# Mutations in a nanobody modelled against RimM

The target was RimM, a 16S rRNA-processing protein from Gammaproteobacteria, possibly represented here by a single domain. The site combined strand and loop residues, with hydrophobic side chains alongside polar and acidic ones. All structures and outcomes below were computed, and no affinity was measured.

Target sequence: MSEDEFYWRELFGMQVVTTNGYDLGVVTDMMETGSNDVLVVKANLKDAFGQKERLIPFLEEQVIKVVDRQAQRIEVDWDPAF

Starting nanobody sequence: EVQLVESGGGLVQPGGSLRLSCAASGRTVSSLTMAWFRQAPGQEREFVAGIFANIDVTLYADSVRGRFTNSRDNSKNTLYLQMNSLRAEDTAVYYCAAVENIPGSEFGNYRAYDYWGQGTLVTVSS

Computed backbone of the complex, before any changes:
């Protein structure tokens, strides 16, 4: 079992929040896309942007800013309209 | 030096289809974050669809989701935009844009992109 598979399981259930505080939803899956993975984030039922699900690239520094395992929260540099 | 050349624009009836091409040189298309923007007269450039470097997932503007498909062909070093179910409001000059690195929150911001093609006109009219 690769380290990536263990890391993915740790991420399931984490809350995903933008760096300026918008709650994008909860990690429900990961998509493997070759070089980099993509978080599948189930949006909240009353999402202000009408999203039901977001695909957020797991790109450290560029998109993923903090993975806080204690708080069970991922901070991302992301536009909620996506 | 990165250069981008769009092609495939033209006149099409509502409900029709077109495929736009963006031929890149200087860098591989997989190593660039690339996006399509469009500009109607009197409007700012509007994000249409884009894809991060080294990621096989495209993000779409709400207005085109389900109708447009963005894809990369590494063997031809070309980005494609398949446009189906075209509407009059899709009429615009379509631009291909690229950047090496972009913050996630700036992905839809045309000002964050460094390289631009000349544009190709798409007219949807009966």

Numbering is sequential along each chain rather than by an antibody scheme. Initially, the binder's CDR2 lay against target N36, V38, P57, L59, Q62, V63, W78 and F82. CDR3 hydrogen-bonded to target Q62 and D77 and also reached W78 and F82, the latter shared with framework F47. Mutations always refer to the binder, and each variant was compared with its parent, the best design up to that point.

## I55L + P103R

This variant ranked higher than the starting design and became the parent. In CDR2, leucine kept isoleucine's contacts with target N36 and P57 but lost target L59. In CDR3, proline had only grazed target Q62 and D77, whereas arginine formed a salt bridge with D77. Binder N54, D56 and D62 also gained hydrogen bonds to target S35, G34 and Q51, respectively. Charge pairing was a plausible benefit, although neither mutation was tested alone.

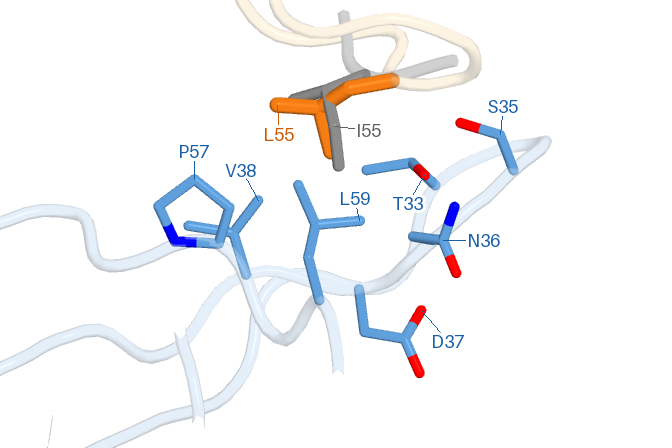
I55L near target N36, P57 and L59, with the old side chain gray, the new one orange and target residues blue. Each close-up shows one of several predicted models, with close polar atoms joined by dashes; the text counts only contacts that most of the models share.

## L55F + L59Q

The predicted effect of these CDR2 mutations was negative, and the parent was kept. Binder F55 added target V38 to leucine's contacts. Binder Q59 hydrogen-bonded to the backbone of target L55, where leucine had made nonpolar contact, and lay against W78 and F82. However, binder F52 lost target Q62, V57 lost target V38, and D62 lost its bond to target Q51. The new contacts may have come at their neighbours' expense.

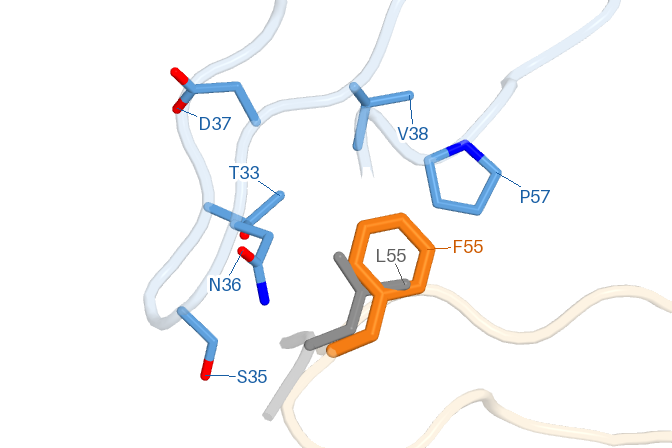
L55F beside target N36, V38 and P57.

## I102F + S105I

This CDR3 variant ranked far lower and was discarded. It could not be placed reliably on the target. In the parent, the I102 backbone bonded to target Q62, while S105 bonded to target D77 through both backbone and hydroxyl and rested against W78. Isoleucine lacks that hydroxyl and both replacements add bulk, so either could have disrupted the fit.

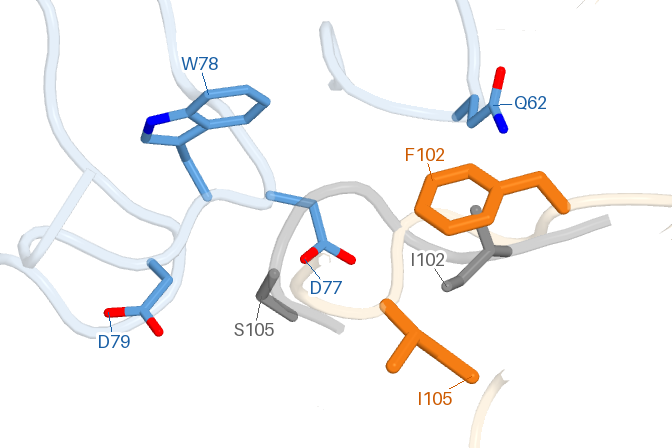
I102F + S105I overlaid on the parent's pose, near target Q62, D77 and W78.

## G108N

G108N was a better predicted binder and was carried forward. The CDR3 glycine had merely brushed target F82; asparagine lay against that ring and hydrogen-bonded to target D79. Its amide probably suited a spot where a carboxylate adjoins an aromatic surface. Binder L59 also gained contact with F82, and binder V57 moved from target V38 to T33.

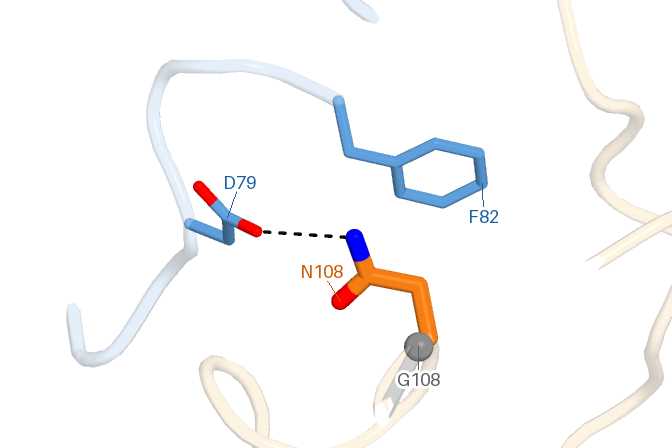
G108N beside target D79 and F82.

## F107T

Threonine at this CDR3 position ranked far worse and was not retained. Phenylalanine had rested against target F82, which the smaller, polar residue scarcely reached. CDR2 contacts also shifted, with binder D56 losing a bond to target S35. The loss of ring-to-ring packing was the likely cause.

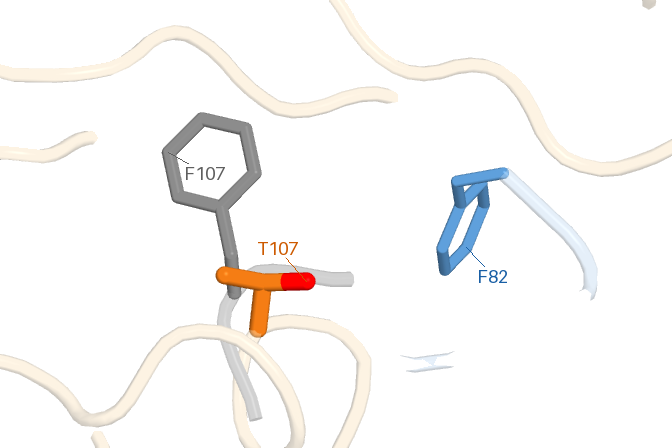
F107T next to target F82.

## G104I + S105R

The pair was predicted to bind far worse, leaving the parent unchanged. No dependable binding geometry emerged. Binder G104 had bonded backbone to backbone with target Q62, beside the S105 bonds to target D77. Such close approach probably leaves little room for large side chains, even an arginine complementary in charge to D77.

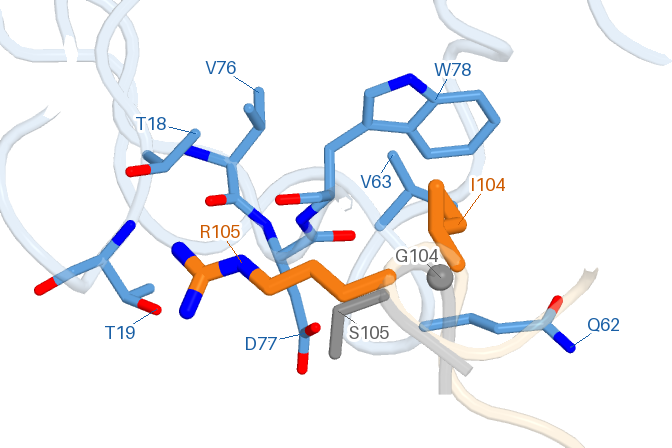
G104I + S105R overlaid on the parent's pose, near target Q62, V63, D77 and W78.

## L59F + R103F

This variant ranked much lower and was set aside. In CDR2, binder F59 kept leucine's contacts with target L55, P57 and W78 but lost F82. In CDR3, F103 only skimmed target Q62, K65 and D77, and the salt bridge disappeared, as did hydrogen bonds to target S35 and Q51. Removing the charge pair plausibly contributed, but the two effects could not be separated.

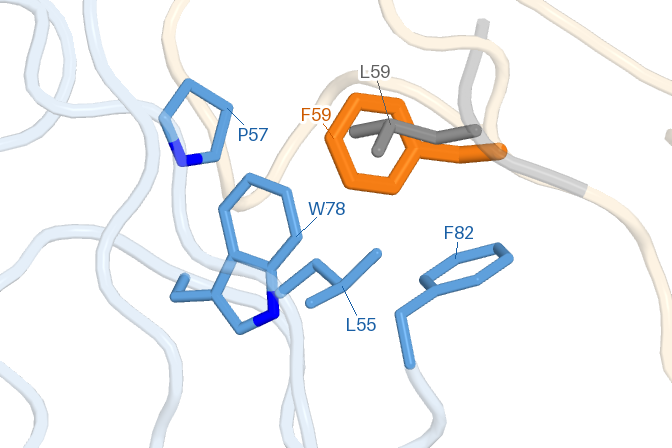
L59F among target L55, P57, W78 and F82.

## F107L

Leucine gave a far poorer predicted binder, so F107 stayed. The contact with target F82 vanished with nothing stable in its place, and CDR2 lost contacts with target T33, N36 and L55. Together with F107T, this suggested that the position needed the reach or flat face of an aromatic ring, beyond hydrophobicity alone.

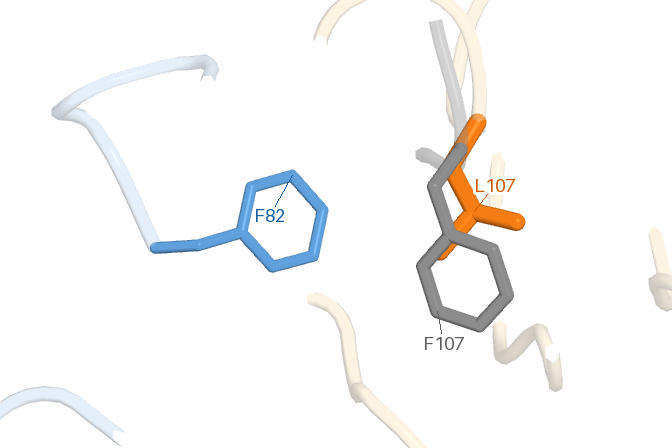
F107L next to target F82.

## I102F

Tested alone, I102F ranked far below the parent and was dropped. The ring reached target L59 and V63, but the position's backbone bond to target Q62 was lost. Binder F52 also lost Q62, and D56 its bond to target S35. The added bulk probably displaced the loop, at a cost that new hydrophobic contacts did not repay.

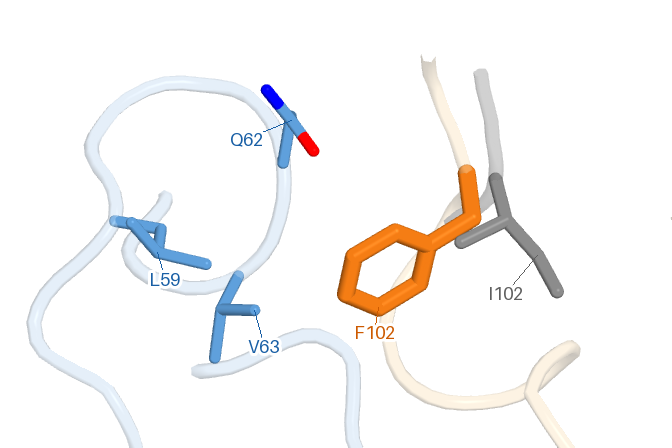
I102F near target L59, Q62 and V63.

## F52D + S105T

The predicted effect was strongly negative, and the parent stood. The modelled complex was too uncertain to assign contacts. Binder F52, in CDR2, had covered target P57, L59, Q62 and W78, a largely nonpolar patch ill suited to aspartate. Threonine preserved the hydroxyl of S105 but added a methyl group near target D77; its own effect remained unknown.

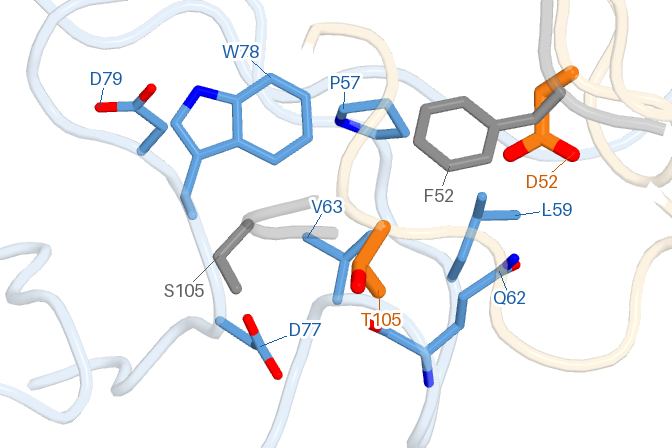
F52D + S105T overlaid on the parent's pose, near target P57, L59, D77 and W78.

## F52M + S105E

This combination also ranked far worse and was rejected. Its position on the target was unresolved. Methionine remained hydrophobic but lacked the ring that had lain against target P57 and W78, while glutamate would put a negative charge beside target D77. Lost packing, repulsion or both could have been responsible.

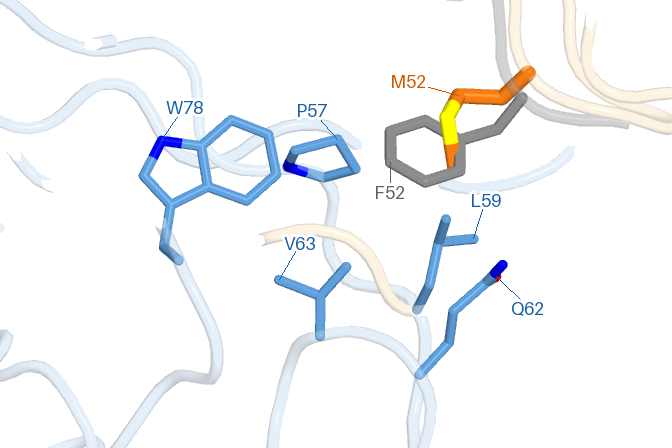
F52M overlaid on the parent's pose, near target P57, L59, Q62 and W78.

## T58S + A112G

With these mutations the design ranked better and became the new parent. Neither position 58 in CDR2 nor position 112 in CDR3 touched the target consistently, before or after. Each mutation removed a methyl group, but the contacts did not explain the gain.

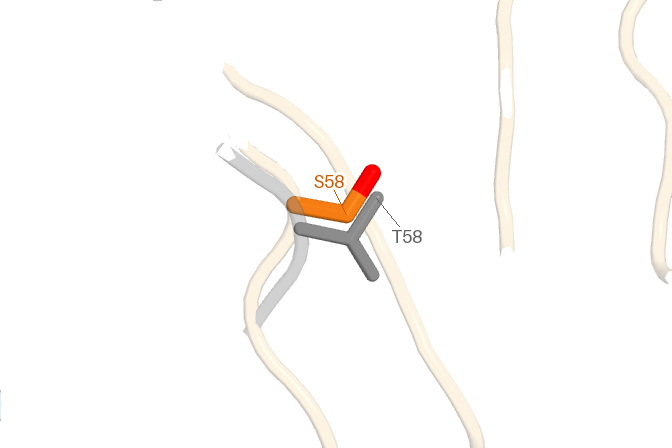
T58S, with no target residue close enough to be drawn.

## L55P + R103G

The variant was a much poorer predicted binder and was not adopted. Binder P55 added target T33, V38 and L59 to leucine's contacts with N36 and P57. Glycine, however, gave up the salt bridge to target D77, and binder F52 lost target L59, Q62 and V63. Broader contact at position 55 apparently did not offset these losses, though neither mutation was isolated.

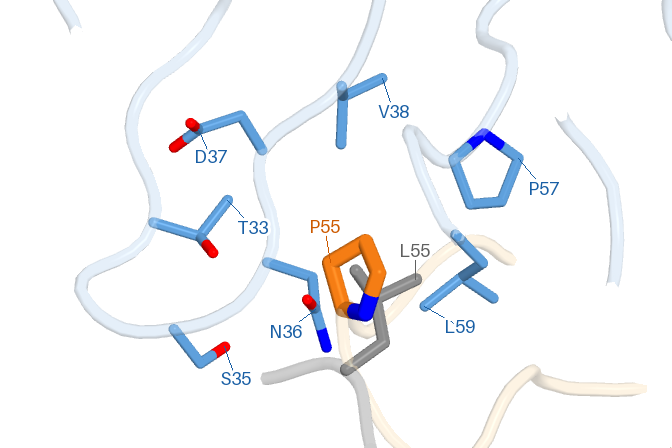
L55P among target T33, N36, V38, P57 and L59.

## S105F

This single mutation ranked far lower, and serine was kept. It yielded no trustworthy model of the complex. Phenylalanine removed the hydroxyl that bonded to target D77 and introduced a large ring where serine had fitted against D77 and W78. In line with the earlier paired mutations, the position appeared to need a very small polar residue.

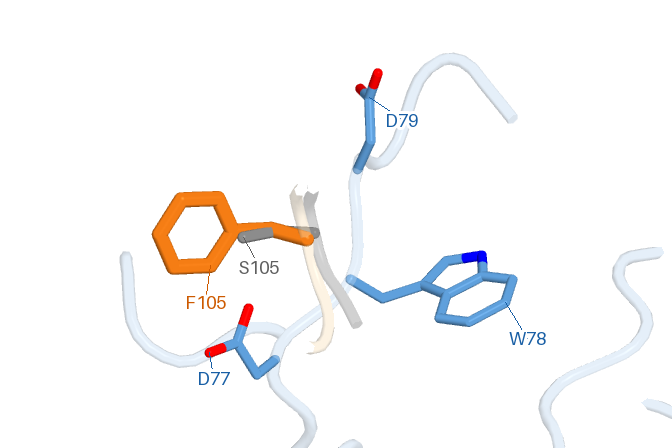
S105F overlaid on the parent's pose, beside target D77, W78 and D79.

## F52S + G104K

Predicted binding was far worse, and the parent was retained. The binder could not be positioned with confidence. Serine would leave much of the target patch around P57, L59, V63 and W78 uncovered, while lysine might crowd the backbone bond from binder G104 to target Q62.

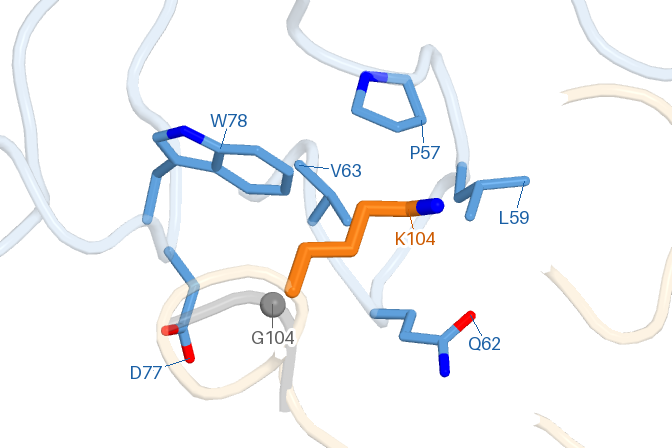
G104K overlaid on the parent's pose, near target Q62, V63, D77 and W78.

## F52Y + G104S

This pair ranked much worse and was not carried forward. Again, no reliable arrangement emerged. Tyrosine added only a hydroxyl to the ring against target P57 and W78, and serine only a small side chain near target Q62. At least one position therefore seemed to tolerate little change, though which one was unclear.

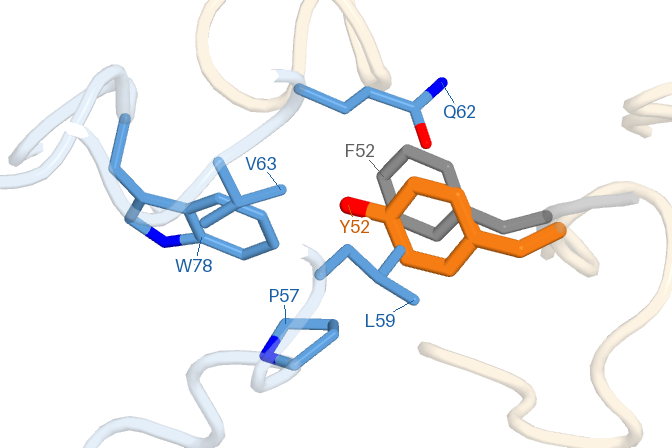
F52Y overlaid on the parent's pose, near target P57, L59, V63 and W78.

## The best design and what the predictions favor

The best design carried I55L + T58S + P103R + G108N + A112G. It ranked far higher than the starting nanobody, and its interface was predicted with confidence.

Final sequence: EVQLVESGGGLVQPGGSLRLSCAASGRTVSSLTMAWFRQAPGQEREFVAGIFANLDVSLYADSVRGRFTNSRDNSKNTLYLQMNSLRAEDTAVYYCAAVENIRGSEFNNYRGYDYWGQGTLVTVSS

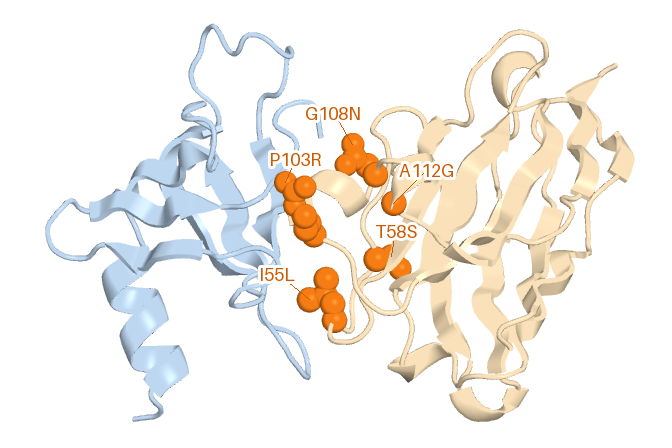
The final complex, with the target pale blue, the binder pale orange and side chains differing from the start as orange spheres.

The predictions favor a CDR3 held closely against target Q62 and D77 by backbone hydrogen bonds from binder I102, G104 and S105. Serine at 105 supplies a compact hydroxyl for D77, and arginine at 103 a complementary charge. Target F82 favors an aromatic partner at binder position 107, and target D79 an amide at 108.

In CDR2, the predictions favor keeping F52 over the hydrophobic patch around target P57, L59, V63 and W78, with leucines at binder positions 55 and 59. Binder N54, D56 and framework D62 add hydrogen bonds to target N36, S35 and Q51, respectively. Evidence for binder positions 52, 55, 59, 103 and 104 came only from paired mutations and is less certain.

The predictions argue against bulky rings at binder positions 102 and 105, smaller nonaromatic residues at 107, and probably any side chain at 104 or loss of the charge at 103. They also disfavor added contacts that displace the existing hydrogen bonds or the packing of F52.